Biochemist: Which surface of the target does the nanobody cover?

Structural biologist: A mostly helical patch, with a short loop, on an RNA polymerase sigma-70 ECF-like HTH domain-containing protein from Phascolarctobacterium. All structures and outcomes here are computed from models rather than measured.

Biochemist: I'll number each chain sequentially, without an antibody scheme.

The target is: MDDFKKRARDWLHNSTREEFYAVLHEAKVSPRQYVVCEKRFVDGLMNYQIGMEMNISDKTVERDVAAAYESVLRVLKSRIKRSPLGARLCVVRPKGLFFMR

The starting nanobody is: QVQLVESGGGLAQAGGSLRLSCAASGRTISTYTMAWFRQPPGKEREFVAAGNPPTGSTYYADSVKGRFTISRDNAKNTVYLQMNSLKPEDTAVYYCAASSHVKVRSAKYYDYWGQGTQVTVSS

This is the structural model for those sequences.
Amino acid sequence: MDDFKKRARDWLHNSTREEFYAVLHEAKVSPRQYVVCEKRFVDGLMNYQIGMEMNISDKTVERDVAAAYESVLRVLKSRIKRSPLGARLCVVRPKGLFFMR
Amino acid sequence: QVQLVESGGGLAQAGGSLRLSCAASGRTISTYTMAWFRQPPGKEREFVAAGNPPTGSTYYADSVKGRFTISRDNAKNTVYLQMNSLKPEDTAVYYCAASSHVKVRSAKYYDYWGQGTQVTVSS
Repeated sequence: MDDFKKRARDWLHNSTREEFYAVLHEAKVSPRQYVVCEKRFVDGLMNYQIGMEMNISDKTVERDVAAAYESVLRVLKSRIKRSPLGARLCVVRPKGLFFMR
Repeated sequence: QVQLVESGGGLAQAGGSLRLSCAASGRTISTYTMAWFRQPPGKEREFVAAGNPPTGSTYYADSVKGRFTISRDNAKNTVYLQMNSLKPEDTAVYYCAASSHVKVRSAKYYDYWGQGTQVTVSS
């Protein structure tokens, strides 16, 4: 998994519920990707479990998750550019001591 | 700060029903994921049910699916757990919990907890 995909994954796993849905909405993920992400990050299902529930292959789940990571990372980078305080949504230390700008 | 107080526990016969309530104060629960956990005698606390507020999505442990129903009344700032078809293995202390975290099933993500209410199901 490349570094950008790890960053998006880690952010999604550690987000608040409100931030999660706001970022997914801004990312304009597909309806299928939206459901996959909910099952993965809210419910905590593994890819094979998601595939079983949605009647799609493990590889399709993997591709949906990867595409969602790219879209989420794009949104997170855009938020960094708009607000230095928003940098804590990505990799900033607590209390906003660092910003990526 | 959110304070959570459970009620409605007690003794039930196998096959019976109980309804648990969790009254919240301090803040509205409308933006929190609300959950029920339970701790059976001599066992670790385990997930029972959760409701995600904006979508109304609900999540259940496999062992209670189809028998238990979580619901909320935002006007009363209260969460309920309807427990039907009770079994002796449902005997536990039941805890209400609240979180703003994305994940719903793990106890470690819940910031606010009630004191618990005992449910005992006899055979």

What holds them together in the model?

Structural biologist: The nanobody's CDR1 and CDR2 gather around target Arg17, with CDR2 also reaching Tyr21, Val42 and Asp43. CDR3 makes backbone-to-backbone hydrogen bonds with target Ser15, Arg17 and Val42, and its Val102 rests against target Phe20.

Biochemist: With that as the baseline, take P54N/V104P. Pro54 in CDR2 lies against target Arg17, while Val104 in CDR3 touches target Val42 and pairs with its backbone.

Structural biologist: The modelled interface deteriorates sharply, leaving no reliable pose. Proline has no backbone NH to donate and could disrupt that pairing, though neither mutation is tested alone.

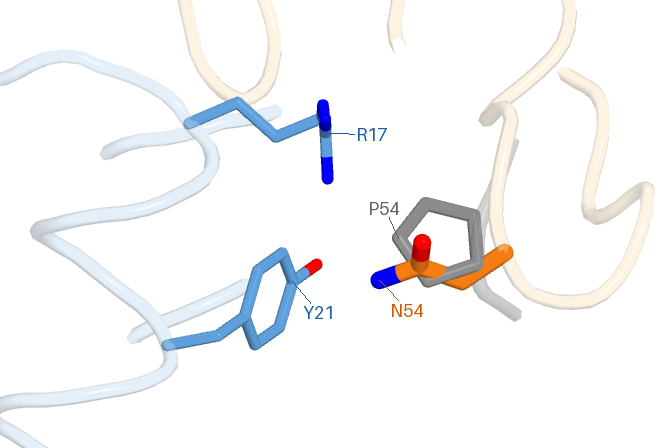
P54N near target Arg17 and Tyr21, overlaid on the earlier pose, with the old side chain gray, the new one orange and target residues blue. Dashes in these pictures mark polar contacts in a single prediction; the text follows the consensus of the predictions, so the two can differ.

Biochemist: What about T33R/V104S? Thr33 in CDR1 only grazes target Arg17, and Val104 sits against target Val42.

Structural biologist: It underperforms badly in silico and cannot be placed with confidence. Serine gives up a hydrophobic contact, and the new arginine may crowd or repel target Arg17.

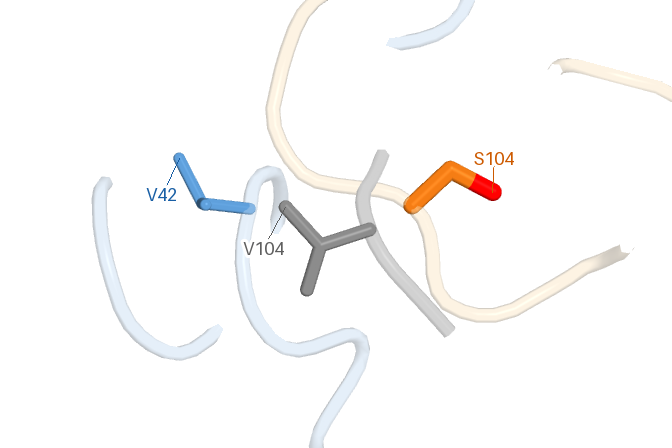
V104S beside target Val42, overlaid on the earlier pose.

Biochemist: P54N/Y59D changes Pro54, on target Arg17, and CDR2's Tyr59, which lies across target Val42 and Asp43.

Structural biologist: Again the modelled interface deteriorates severely, with no dependable pose. Aspartate would remove the ring and bring negative charge near target Asp43, a plausible source of repulsion.

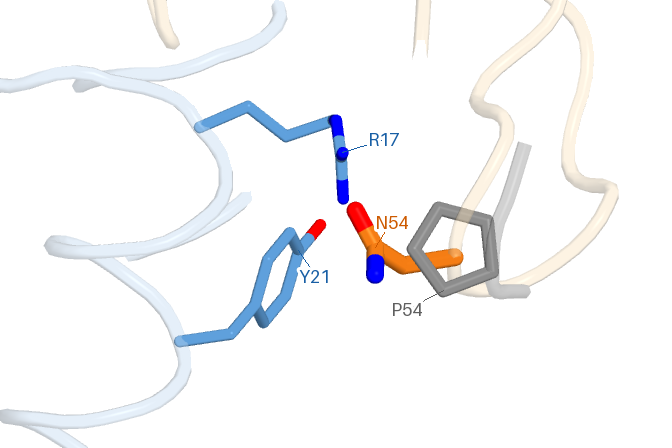
P54N near target Arg17 and Tyr21, superimposed on the earlier pose.

Biochemist: And P53D/Y59K? Pro53 in CDR2 also leans on target Arg17, and Tyr59 covers target Val42 and Asp43.

Structural biologist: That design underperforms in silico, and its pose shifts. Lys59 forms salt bridges with target Glu38 and Asp43, but Asp53 hardly reaches Arg17. CDR3 packs more against target Thr16 and Arg17, while Thr31 and Pro54 lose their contacts with Arg17, and Asn52 its hydrogen bond to Tyr21. Those losses may outweigh the gains.

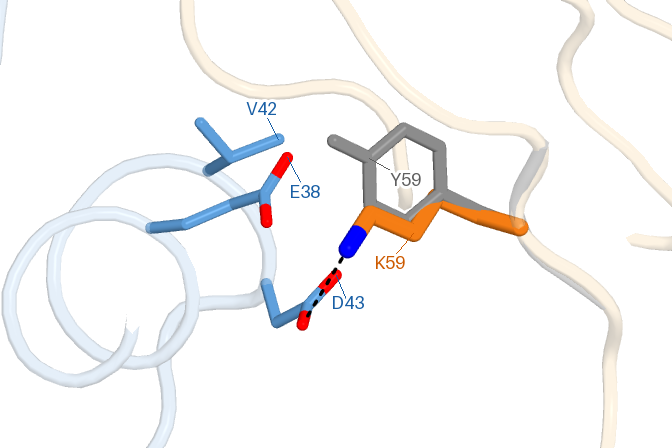
Y59K with target Glu38, Val42 and Asp43, the old binder overlaid on the new pose.

Biochemist: Next is N52Q/Y59H. Asn52 in CDR2 touches target Arg17 and hydrogen-bonds to Tyr21, and Tyr59 still meets target Val42 and Asp43.

Structural biologist: The modelled interface deteriorates greatly, and no convincing pose emerges. Glutamine may be too long for the site, and histidine offers a smaller, more polar ring.

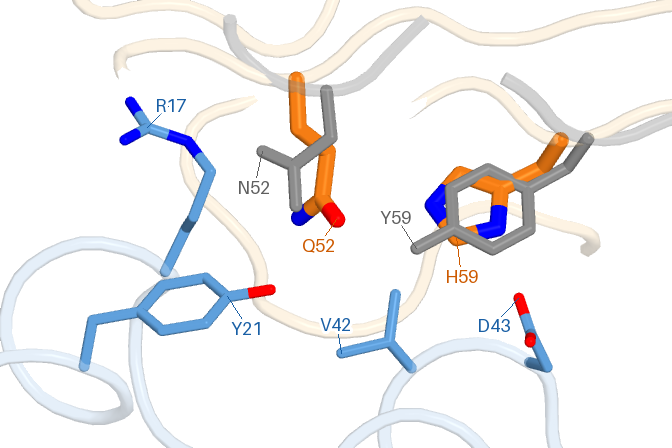
N52Q and Y59H with target Arg17, Tyr21, Val42 and Asp43.

Biochemist: N52D/R105P alters that same asparagine, along with CDR3's Arg105, which forms a salt bridge with target Asp43.

Structural biologist: It underperforms heavily in silico, without a trustworthy pose. Proline cannot make the salt bridge and may distort the loop, while aspartate loses asparagine's hydrogen-bond donor. Either could matter.

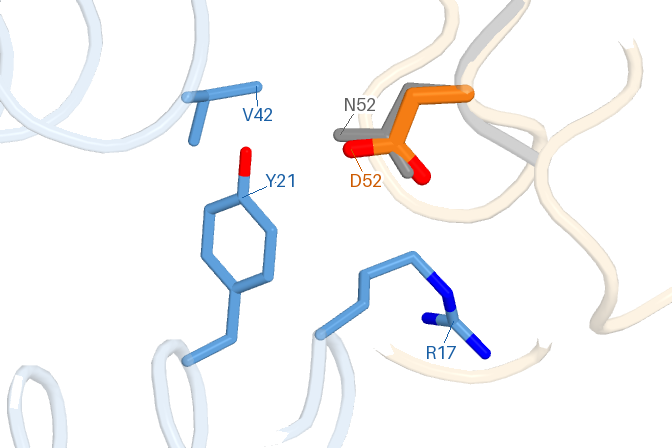
N52D near target Arg17, Tyr21 and Val42, overlaid on the earlier pose.

Biochemist: How does T33L/Y59N fare? Thr33 brushes target Arg17, and Tyr59 rests on target Val42 and Asp43.

Structural biologist: The modelled interface deteriorates markedly, and the placement is uncertain. Asparagine probably covers less of that patch, and leucine may be too bulky beside Arg17.

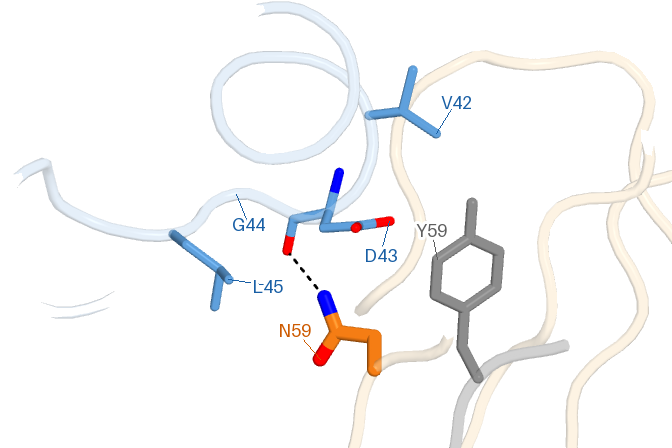
Y59N with target Val42, Asp43, Gly44 and Leu45.

Biochemist: Then P53Y/H101S. Pro53 contacts target Arg17, and His101 in CDR3 skims the target from His13 to Arg17.

Structural biologist: This underperforms by a wide margin in silico, with no credible pose. Replacing proline might reshape CDR2, but histidine's light contacts explain little.

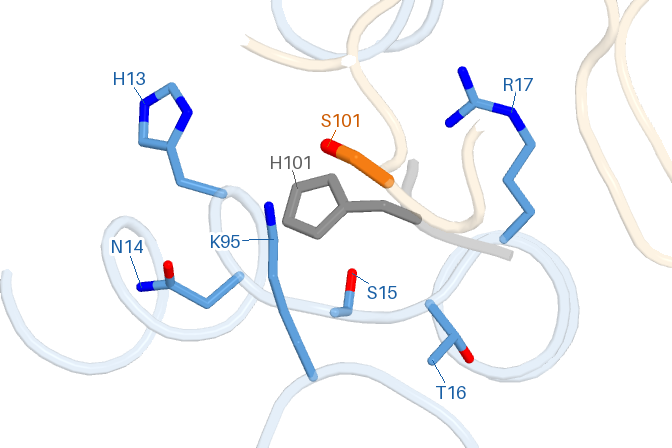
H101S with target His13 through Arg17 and Lys95.

Biochemist: Consider Y59R/S100D. Tyr59 lies on target Val42 and Asp43, and Ser100 in CDR3 pairs with the backbone of target Arg17.

Structural biologist: The modelled interface improves, making this the baseline. Arg59 forms salt bridges with target Glu38 and Asp43, and Asp100 keeps the backbone bond. Lys103 gains a hydrogen bond to the backbone of target Phe41, and Arg105 packs against Asp43. Thr31 and Pro54 lose their Arg17 contacts, and Asn52 its bond to Tyr21. Charge pairing may help, but Lys59 made the same bridges in a design that underperformed, so Asp100 could matter too.

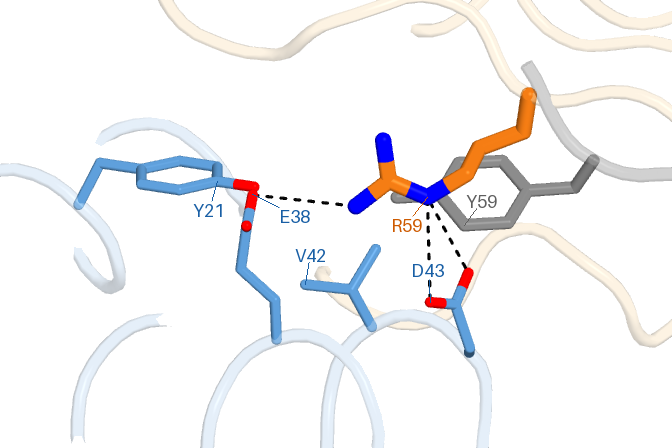
Y59R with target Tyr21, Glu38, Val42 and Asp43.

Biochemist: From there, T31S/R105S? Thr31 in CDR1 now just brushes target Glu18, while Arg105 packs and pairs with target Asp43.

Structural biologist: The modelled interface deteriorates steeply, and no pose is reliable. Losing the salt bridge seems likelier to matter than trimming threonine.

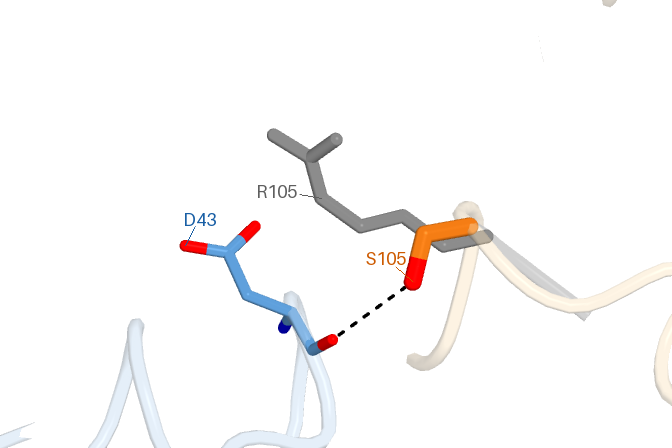
R105S beside target Asp43.

Biochemist: What of P54N/R59Y? Pro54 has no stable contact in this baseline, and Arg59 bridges target Glu38 and Asp43.

Structural biologist: It outperforms in silico and becomes the baseline. Asn54 hydrogen-bonds to target Arg17 and packs against it and Tyr21, while Tyr59 returns to Val42 and Asp43. Thr31 and Asn52 recover their hydrogen bonds, and Arg105 adds one to the backbone of target Asp43. His101 leaves target Lys95, and Lys103 loses its bond to Phe41. Asn54 appears to fit well here, suggesting that its two earlier designs suffered from the partner mutations or from lacking Asp100.

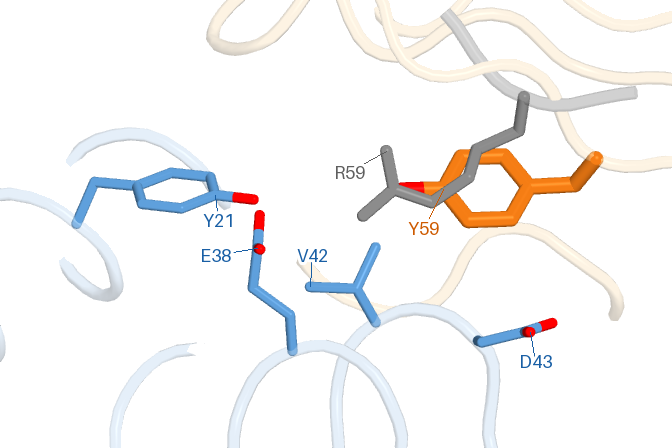
R59Y with target Tyr21, Glu38, Val42 and Asp43.

Biochemist: Now Y59F/D111G. Tyr59 covers target Val42 and Asp43, whereas Asp111 in CDR3 has no lasting contact.

Structural biologist: The design underperforms in silico. Phe59 keeps both contacts and adds target Glu38, and Gly111 grazes target Phe99. Asn52 gains contacts with target Tyr21 and Glu38, and Thr55 with Tyr34, though Arg105 stops packing on Asp43. The contacts don't readily explain this; the missing hydroxyl or a more flexible CDR3 might.

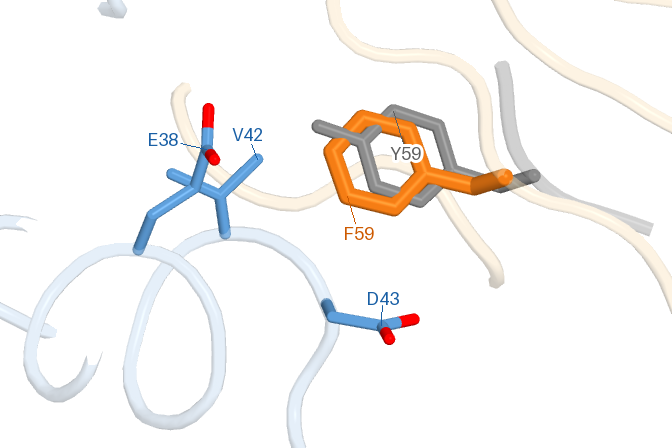
Y59F with target Glu38, Val42 and Asp43.

Biochemist: And N54I/D100S? Asn54 hydrogen-bonds to target Arg17 and touches Tyr21. Asp100, besides its backbone bond, has a salt bridge to target Arg93 here.

Structural biologist: The modelled interface deteriorates. Ile54 keeps the packing but cannot make the side-chain hydrogen bond, and Ser100 keeps only the backbone bond. Either polar loss could be responsible.

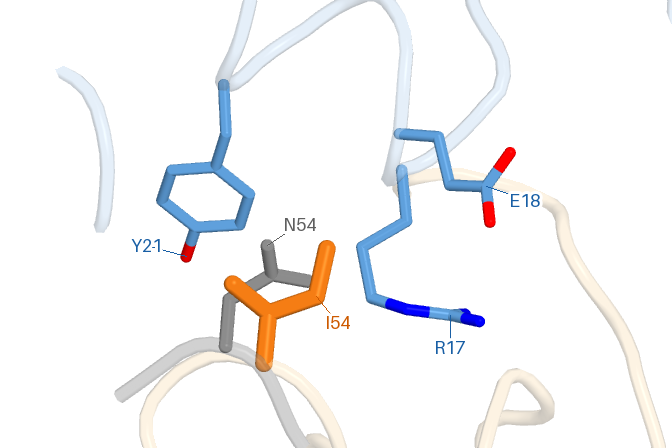
N54I with target Arg17, Glu18 and Tyr21.

Biochemist: S99T/D111S changes two CDR3 residues. Ser99 scarcely meets target Arg17, and Asp111 has no persistent partner.

Structural biologist: It outperforms the baseline in silico and replaces it. Thr99 still only grazes Arg17, and Ser111 makes no regular contact, so the contacts leave the gain unexplained. An effect on loop shape is possible.

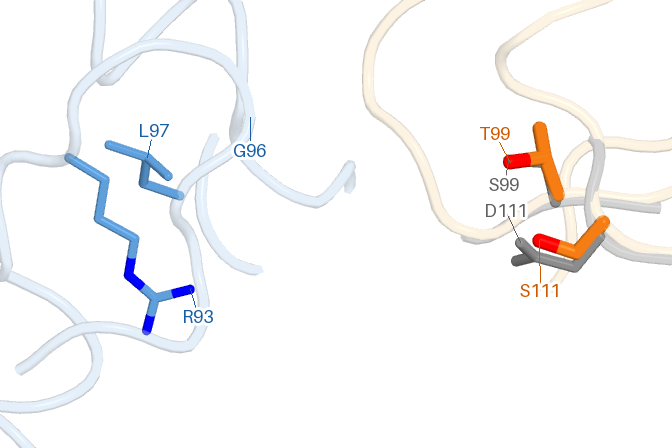
D111S and S99T with target Arg93, Gly96 and Leu97.

Biochemist: What happens with Y59G/R105P? Tyr59 sits on target Val42 and Asp43, and Arg105 holds Asp43 by both side chain and backbone.

Structural biologist: The modelled interface deteriorates drastically, with no believable pose. Both side chains contacting Asp43 disappear together, which probably undermines that end of the site.

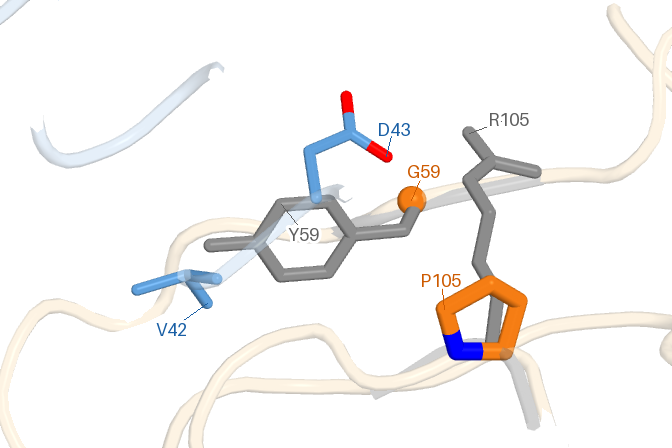
Y59G and R105P near target Val42 and Asp43, overlaid on the earlier pose.

Biochemist: Take N54Y/K103E. Asn54 now hydrogen-bonds to target Arg17 and Glu18, and Lys103 in CDR3 lies against target His13.

Structural biologist: This one underperforms in silico. Tyr54 packs on Arg17 and Tyr21 without those hydrogen bonds, echoing isoleucine. Glu103 leaves His13 and hovers near target Phe41 through Gly44, where Asp43 may repel it. New hydrogen bonds from His101 and Tyr109 to target His13 apparently don't compensate.

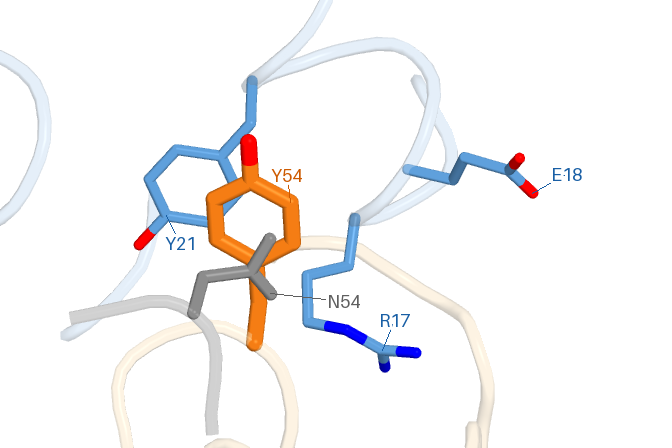
N54Y with target Arg17, Glu18 and Tyr21.

Biochemist: And T55M/D100N? Thr55 in CDR2 rests on target Tyr21, and Asp100 pairs with the backbone of target Arg17.

Structural biologist: The modelled interface deteriorates strongly. Met55 finds no stable contact, Asn52 loses its bond to Tyr21, and Asn54 stops packing on Arg17. Asn100 keeps the backbone bond and adds one to the backbone of target Phe99, but the nanobody's Arg27 ends up near the like-charged target Arg101. Methionine may unsettle CDR2, and losing the negative charge may also hurt.

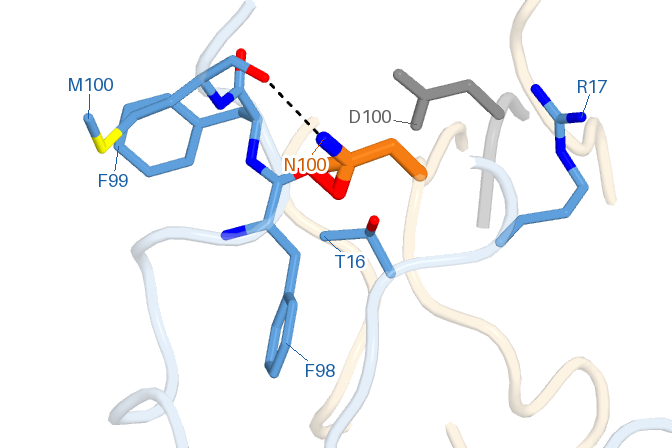
D100N with target Thr16, Arg17, Phe98, Phe99 and Met100.

Biochemist: Which design comes out best overall?

Structural biologist: The one carrying P54N/S99T/D100 with D111S, where Asp100 comes from S100D and position 59 is back to tyrosine. It far outperforms the start in silico, with a confidently predicted interface.

Its sequence is: QVQLVESGGGLAQAGGSLRLSCAASGRTISTYTMAWFRQPPGKEREFVAAGNPNTGSTYYADSVKGRFTISRDNAKNTVYLQMNSLKPEDTAVYYCAATDHVKVRSAKYYSYWGQGTQVTVSS

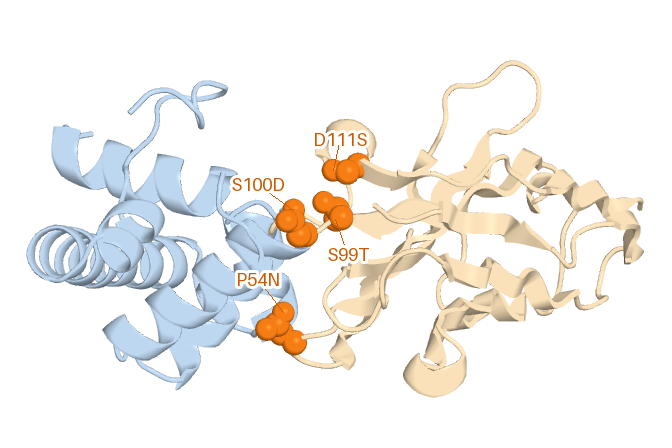
The whole final complex, with the target pale blue, the binder pale orange and side chains that differ from the start as orange spheres.

Biochemist: So what does this target want from a binder?

Structural biologist: The predictions favor surrounding target Arg17 and Tyr21 with compact, mostly polar residues: Thr31, Thr33, Asn52, Pro53, Asn54 and Thr55. Asn54 also hydrogen-bonds to target Glu18, which the bulkier replacements do not.

In CDR3, they favor keeping the backbone bonds from Asp100, Val102 and Val104 to target Arg17, Ser15 and Val42. The valines supply hydrophobic packing around target Phe20 and Val42, and Lys103 covers His13. Target Asp43 is best served by positively charged Arg105 alongside Tyr59, although arginine is workable at 59. Thr99 and Ser111 are favored together, for unclear reasons.

The predictions disfavor designs with proline at 104 or 105, small or acidic residues at 59, bulk at 33 or 55, or loss of the charge at 100 or 105. Because the mutations come in pairs, each of those warnings remains an inference.